# Side-chain changes in a nanobody against a leech ETS domain protein

The target was an ETS domain-containing protein from the leech Helobdella robusta, possibly one domain of a longer chain. Its site consisted mainly of two helices, with a strand and some loops alongside.

Target sequence: GCSGQIQLWQFLLELLSDAGNSNFISWEGDGGEFKLVDPDEVARKWGEKKSKPNMNYDKLSRALRYYYDKNIMAKVQGKRYAYKFDFVGLAQALQPPSTNG

Starting nanobody: QVQLQESGGGVVGPGGSLRLACAFSGRTDGIIIIAWFRQTPGEERDFVAAITIKIGGPSYGDFVEGRFTITRDNAKNTVNLQMNFLKPEDTADYYCAAIARVSPTRFSAYWGQGTQVTVSS

The predicted pose of the binder on its target:
Amino acid sequence: GCSGQIQLWQFLLELLSDAGNSNFISWEGDGGEFKLVDPDEVARKWGEKKSKPNMNYDKLSRALRYYYDKNIMAKVQGKRYAYKFDFVGLAQALQPPSTNG
Amino acid sequence: QVQLQESGGGVVGPGGSLRLACAFSGRTDGIIIIAWFRQTPGEERDFVAAITIKIGGPSYGDFVEGRFTITRDNAKNTVNLQMNFLKPEDTADYYCAAIARVSPTRFSAYWGQGTQVTVSS
Repeated sequence: GCSGQIQLWQFLLELLSDAGNSNFISWEGDGGEFKLVDPDEVARKWGEKKSKPNMNYDKLSRALRYYYDKNIMAKVQGKRYAYKFDFVGLAQALQPPSTNG
Repeated sequence: QVQLQESGGGVVGPGGSLRLACAFSGRTDGIIIIAWFRQTPGEERDFVAAITIKIGGPSYGDFVEGRFTITRDNAKNTVNLQMNFLKPEDTADYYCAAIARVSPTRFSAYWGQGTQVTVSS
């Protein structure tokens, strides 16, 4: 569900894991780089996932900016609608907690 | 769950080559990305290379400088790292990691145990 578990970066990775979504989102270029081929459709799907019918690309892109400081992804400069996952940050963010184990 | 096993490490002279393999098993249908990292004692892990399982190209750390190539072998459920023109500073433990979907809304990272690469001068 929608109990606040899914984050936007996880949702984007979910979409990218299915080649059937290549019409509106696809991996591109270097490993980790992807493009919102149809940014309005990506935003609409995100809105459906979060039950936010007024979601649009402007709001989605603002949410993506928070990831730049967290080492999860970055904006690809000079390319419209292109972003790149930071695999170091992702792997670290997904590690099991080690303090109790 | 996903299990990873590295192999192919060893000792080689400067300028030599090694081919590392990361074999993955278990619930492999959720794997999105396989990556290689390396670590020397007392230092943080360095990103070496990553490849997406589907469409998309590989990514490499800056220090690779075109010397390494990451590829998939679908027949063997492995991801390989071809390392050429090895230098003493490439000496490290090399780890593979998988980023995999474990439920409709969750991803997890899995790590192998590592394989030692030593480039002796």

All structures and binding outcomes were computed, not measured. Residues are numbered sequentially along each chain, without an antibody numbering scheme.

At the start, the binder's CDR3 lay against target Q10, L13, E14 and S17 on one helix and L90 and L94 on the other. CDR1 met target L13 and F87, CDR2 reached F87, W27 and G31, and the framework also touched the F87 helix. Each trial changed the best design so far, called the template, and was compared with it.

## Trial 1: I32L and I33L

With I32L and I33L in CDR1, the binder was predicted to rank alongside the template. Binder residue 32 still touched target L13, while residue 33 kept F87 and added L13. Binder T105 lost target I6. Both changes rearranged a hydrophobic side chain without enlarging it, and neither was kept.

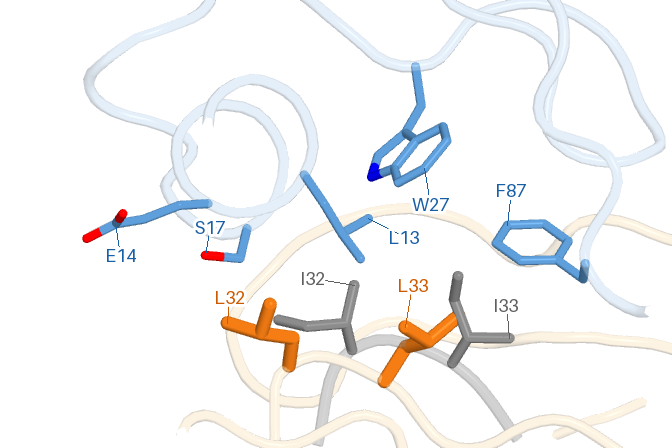
I32L and I33L near target L13 and F87, with old side chains gray, new ones orange and target residues blue. Dashes in these pictures mark polar contacts in a single prediction; the text follows the consensus of the predictions, so the two can differ.

## Trial 2: A109T

Carrying A109T in CDR3, the binder was expected to bind about as well as the template. Threonine, like alanine, rested on target L94, and binder T105 lost target I6. The slightly larger, partly polar side chain found no new partner, and the template stood.

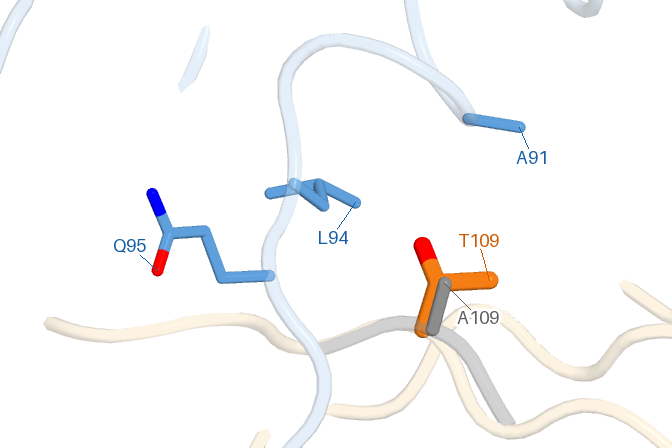
A109T beside target A91, L94 and Q95.

## Trial 3: F107L

With F107L applied in CDR3, predicted binding was maintained. Phenylalanine had covered target Q10, L13, E14 and L94. Leucine kept Q10 and L94 and added W9, while binder I33 picked up target L13. These gains may have offset the missing ring, but the change was not adopted.

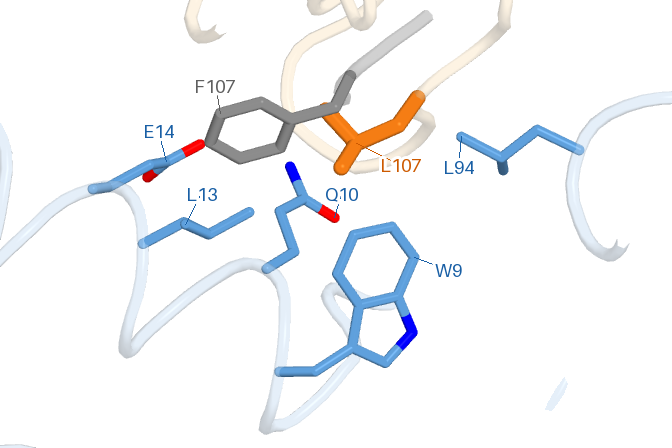
F107L among target W9, Q10, L13, E14 and L94.

## Trial 4: I33L

For I33L alone, the computed comparison with the template came out even. Either side chain at this CDR1 position lay against target F87, suggesting that the aromatic ring accepted both hydrophobic shapes. Isoleucine stayed.

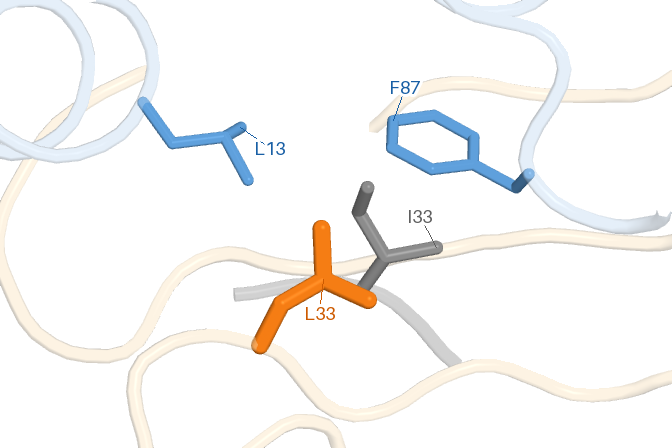
I33L near target L13 and F87.

## Trial 5: G57N and A109E

The modelled interface with G57N in CDR2 and A109E in CDR3 was worse than the template's. Binder G57 had made no consistent contact, and A109 had touched target L94. The variant could not be placed reliably, so its contacts were unknown. A charge beside leucine or the loss of a flexible glycine could have been responsible, and both changes were dropped.

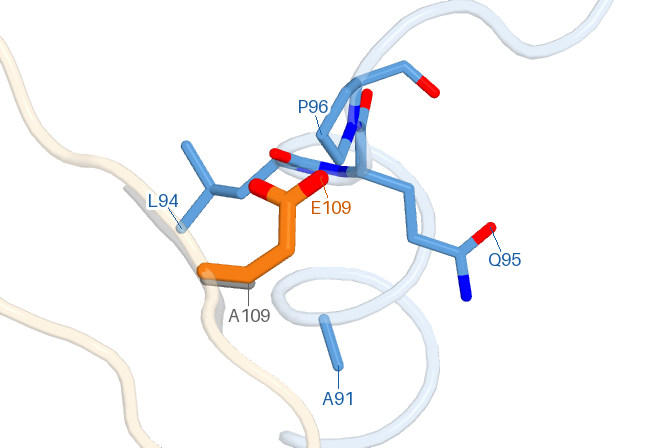
A109E, with the variant laid onto the earlier design's pose, near target A91, L94, Q95 and P96.

## Trial 6: S108R

With S108R in CDR3, the binder was predicted to rank level with the template. Serine and arginine both only grazed target L94, although binder I33 gained target L13. The position seemed too peripheral for a long, charged side chain to matter, and serine remained.

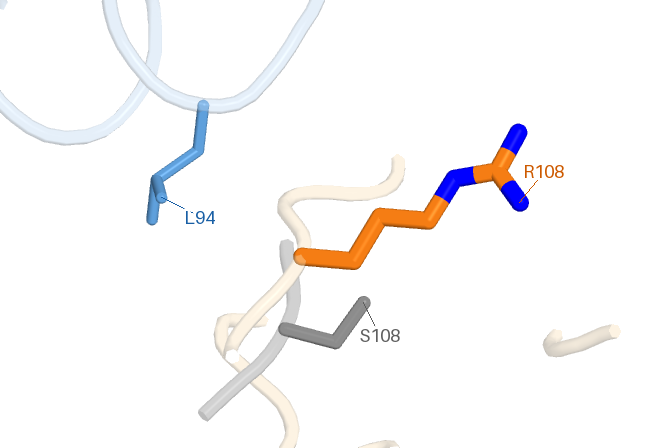
S108R near target L94.

## Trial 7: T52P and R101K

Carrying T52P in CDR2 and R101K in CDR3, the binder was predicted to be stronger than the template. Proline kept threonine's contact with target W27. Binder R101 had hydrogen-bonded to target S17, whereas lysine lay against E14 and formed a salt bridge with it. Charge pairing and a stiffer CDR2 were both plausible benefits, but their effects could not be separated. The pair entered the template.

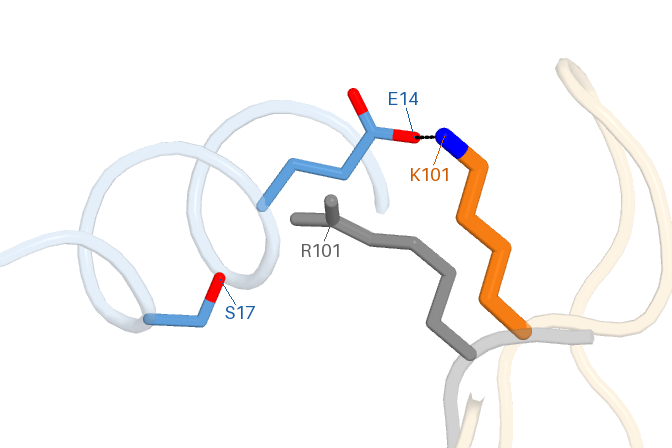
R101K near target E14 and S17.

## Trial 8: P52T and F107S

With P52T and F107S applied, predicted binding was reduced. The restored threonine kept target W27 and added S17. Binder F107 had spanned target W9, Q10, L13, E14 and L94, but serine only touched W9 and hydrogen-bonded to Q10. Lost hydrophobic coverage may have mattered, as may the removal of proline. Neither change was kept.

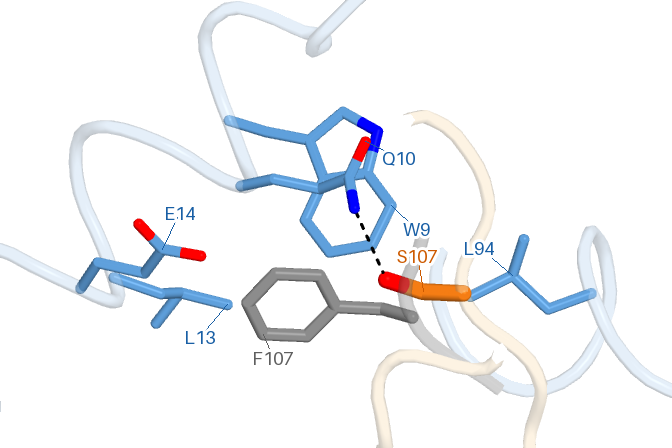
F107S among target W9, Q10, L13, E14 and L94.

## Trial 9: I32L

For I32L alone, the computed comparison favored the variant. In this template, binder I32 touched target S17. Leucine reached the nonpolar L13 instead, as did neighboring binder I33, probably making a better hydrophobic match. The same change had brought no gain in trial 1, where I33L accompanied it and I32 already touched L13. This time it joined the template.

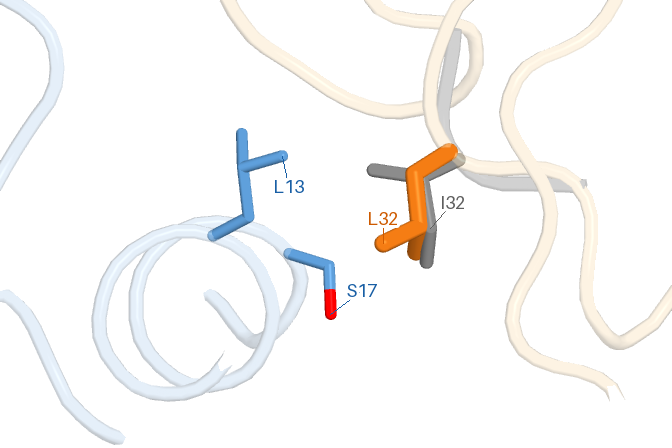
I32L near target L13 and S17.

## Trial 10: F107L

The modelled interface with F107L was worse than the template's. Phenylalanine had touched target Q10, L13 and L94, and leucine traded L13 for W9. Leaving L13 had been tolerated in trial 3, but there binder I33 had newly gained that contact, whereas here it had already made it. That may explain the difference, and F107 stayed.

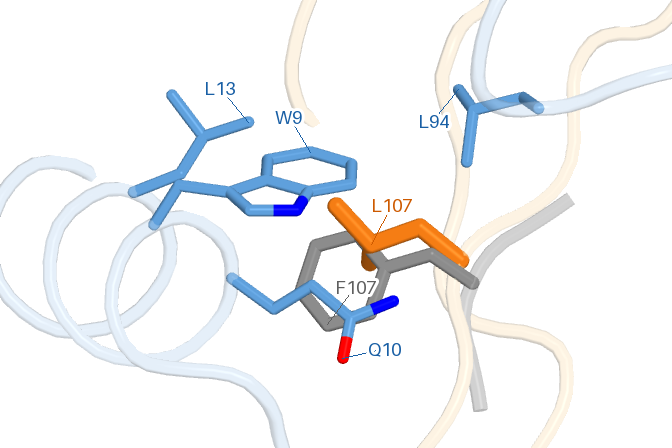
F107L among target W9, Q10, L13 and L94.

## Trial 11: A109I

With A109I, the binder was predicted to rank far above the template. Alanine had reached only target L94, while isoleucine lay against both A91 and L94, about one helical turn apart. A larger, wholly nonpolar side chain apparently filled this surface as threonine had not on an earlier template. The change was carried forward.

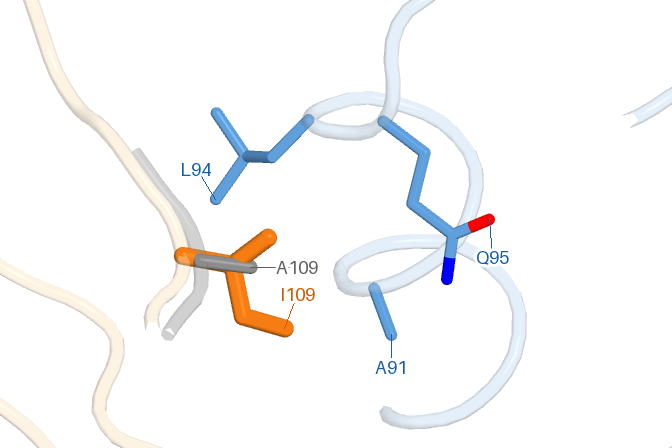
A109I beside target A91, L94 and Q95.

## Trial 12: P52I

Carrying P52I, the binder was predicted to be far weaker than the template. Isoleucine still touched target W27, but the surrounding CDR2 suffered. Binder I55 lost its backbone hydrogen bond to target W27, binder P58 lost target D30, and binder S59 lost target F87. A bulky side chain branching right beside the backbone may have distorted the loop, and proline was retained.

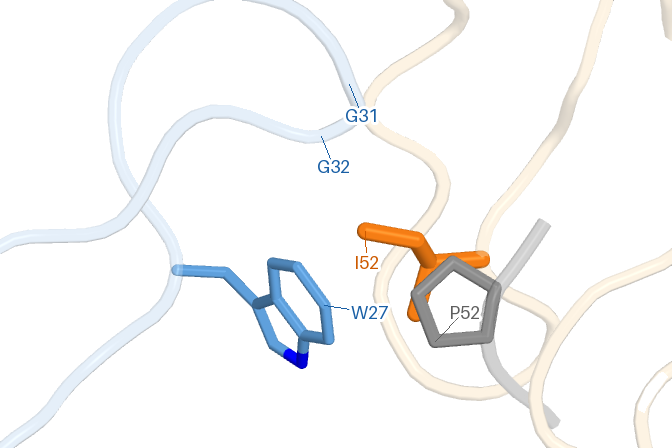
P52I near target W27, G31 and G32.

## Trial 13: F107D

With F107D applied, predicted binding was reduced. The ring had rested on target Q10 and L13, but aspartate found no stable partner and the binder shifted. Binder L32 gained target E14 and binder V102 gained target I6 and Q10, while binder F37, P58 and I99 lost target V88, D30 and L90, respectively. A short acid probably suited neither the hydrophobic L13 nor the nearby acidic E14. The template was unchanged.

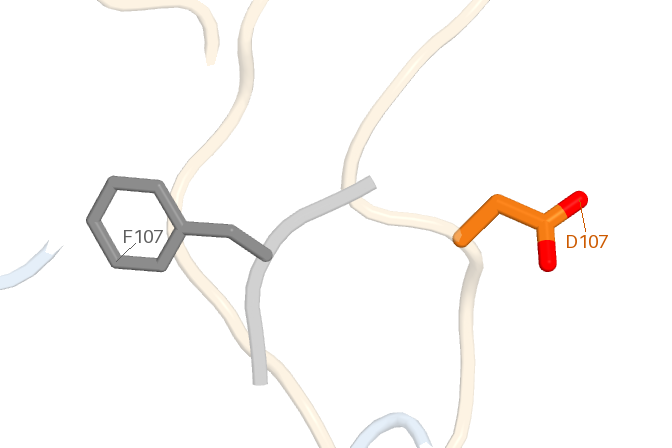
F107D, with the old binder laid onto the new pose and no target residue close enough to draw.

## Trial 14: G56Y

For G56Y in CDR2, the computed comparison showed no real difference. Tyrosine, like glycine, only brushed target W27. Binder I33 gained W27, and binder Y60 gained a backbone hydrogen bond to target D30. Meanwhile binder L32, I55 and P58 lost their respective links to target L13, W27 and D30. The exchanges apparently balanced, and glycine stayed.

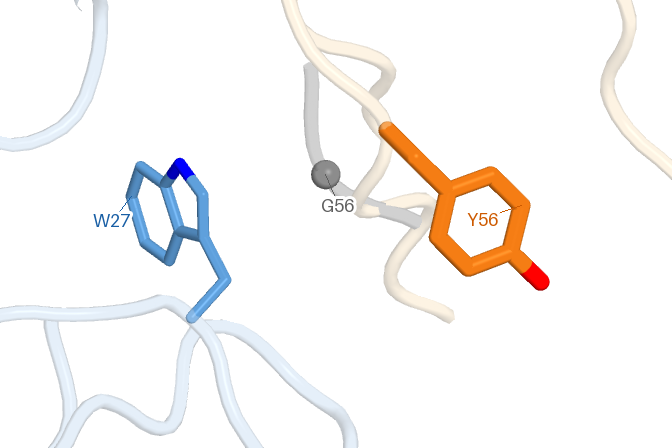
G56Y near target W27.

## Trial 15: P52I and P58I

The modelled interface with P52I and P58I in CDR2 was far worse than the template's. Binder residue 52 kept target W27, and residue 58 kept its backbone hydrogen bond with target G31 but lost D30. Binder I55 gave up target A19 and its hydrogen bond to W27, though it now packed against W27, and contacts also shifted in CDR1 and CDR3. P52I alone had produced a similarly large drop, so the role of P58I remained unclear. Both prolines stayed.

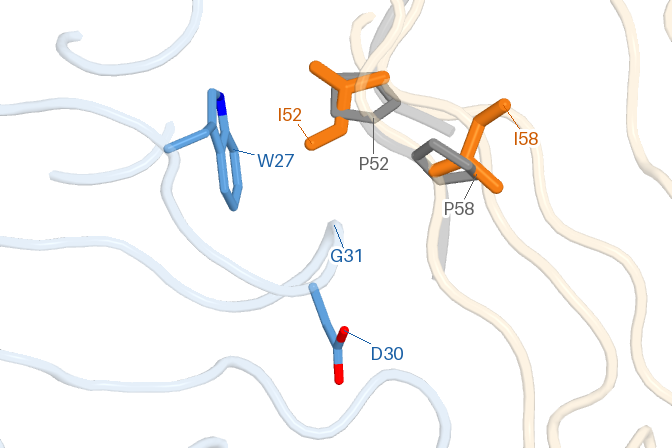
P52I and P58I near target W27, D30 and G31.

## Trial 16: P52I and F107M

With P52I and F107M, the binder was predicted to rank below the template. Isoleucine touched target S17 as well as W27, and methionine added E14 to the ring's Q10 and L13. However, binder L32 lost target L13, and the CDR2 links from I55 to target W27 and from P58 to target D30 disappeared. The contacts did not explain why the drop was smaller than with P52I alone. Neither change was adopted.

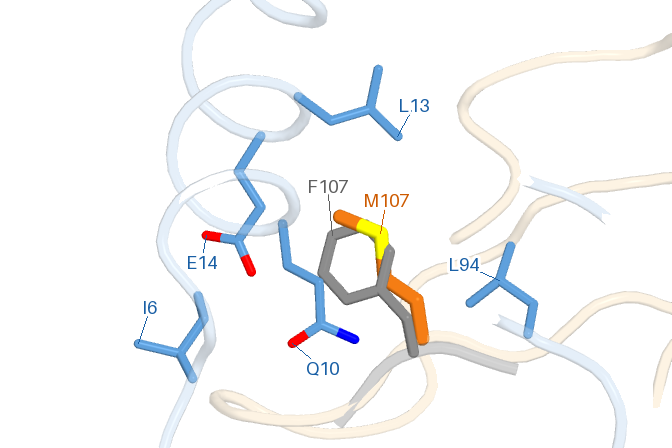
F107M among target I6, Q10, L13, E14 and L94.

## Trial 17: F107L

Carrying F107L, the binder was expected to be weaker than the template. Leucine kept both target Q10 and L13, but binder I33, P58 and I99 lost target L13, D30 and L90, respectively. In this template the broad ring may have helped seat the rest of the interface, and it was retained.

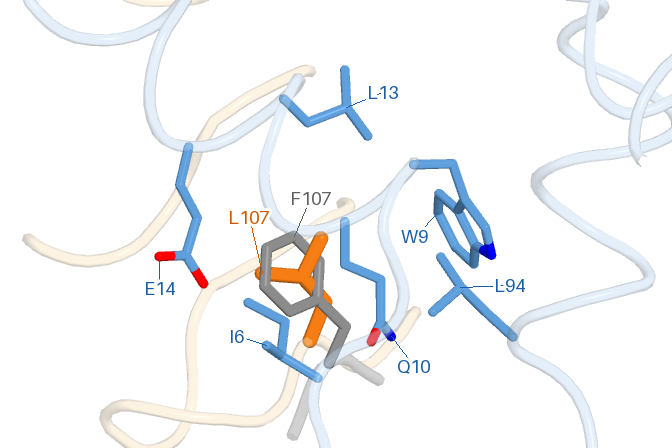
F107L among target I6, W9, Q10, L13, E14 and L94.

## Trial 18: P52L

With P52L applied, predicted binding was maintained. Leucine kept target W27 and added L16, while binder L32 gained target E14. Binder I55 lost its backbone hydrogen bond to W27, and binder P58 lost target D30 and G31, but binder G57 and P58 formed new backbone hydrogen bonds to W27. Leucine branches farther from the backbone than isoleucine, which may have allowed this alternative fit. Proline stayed.

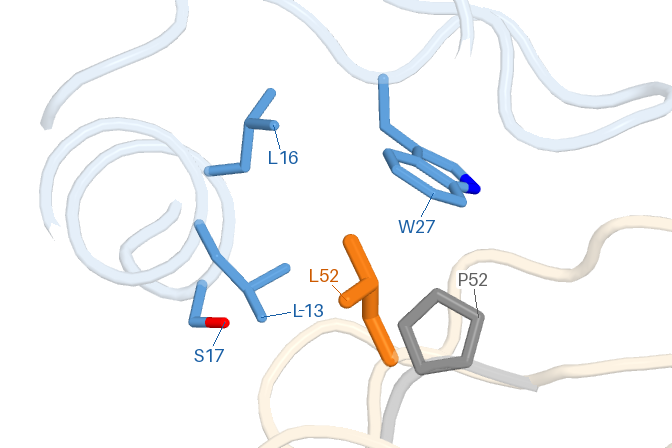
P52L near target L13, L16, S17 and W27.

## Trial 19: G57H and F107M

For G57H with F107M, the computed comparison favored the template. Binder G57 had skimmed target G29 and D30, whereas histidine lay against W27. Methionine kept target Q10 and L13 and added E14. Binder I33 lost target L13, binder I55 its hydrogen bond to W27, and binder P58 its contact with D30. Either change could have unsettled the fit, and both were dropped.

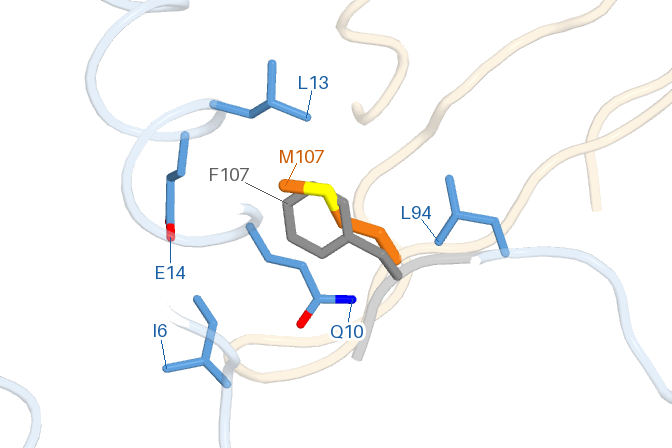
F107M among target I6, Q10, L13, E14 and L94.

## The final design

The best design came from trial 11 and carried I32L, T52P, R101K and A109I. It was predicted to bind far better than the starting nanobody, and its interface was modelled with confidence.

Final sequence: QVQLQESGGGVVGPGGSLRLACAFSGRTDGILIIAWFRQTPGEERDFVAAIPIKIGGPSYGDFVEGRFTITRDNAKNTVNLQMNFLKPEDTADYYCAAIAKVSPTRFSIYWGQGTQVTVSS

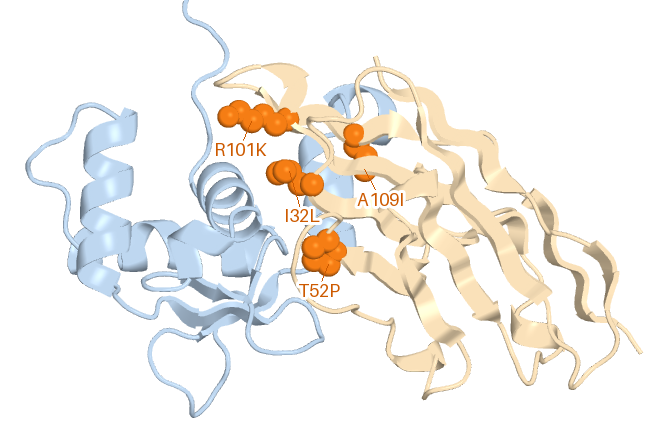
The final complex, with the target pale blue, the binder pale orange and side chains that differ from the start as orange spheres.

## What this target wants

The predictions favored hydrophobic coverage of both helices. On one, binder L32, I33 and F107 shared target L13, while binder K101 paired its positive charge with target E14. On the other, binder I33, F37, F47, A50 and S59 surrounded target F87, and binder I99 covered L90 and L94. The clearest gain came from a larger nonpolar side chain, isoleucine, at binder position 109 against target A91 and L94.

Beside target W27, the predictions favored proline or leucine at binder position 52, with CDR2 backbone hydrogen bonds to the target. Positions 56 and 108 tolerated large side chains without benefit.

The predictions argued against isoleucine at 52 and against replacing F107 in the later templates, whether with an acid or with leucine. Serine or methionine at 107, glutamate at 109, and replacements of G57 or P58 also appeared in designs predicted to be weaker, but only alongside other changes, so the case against each was less certain.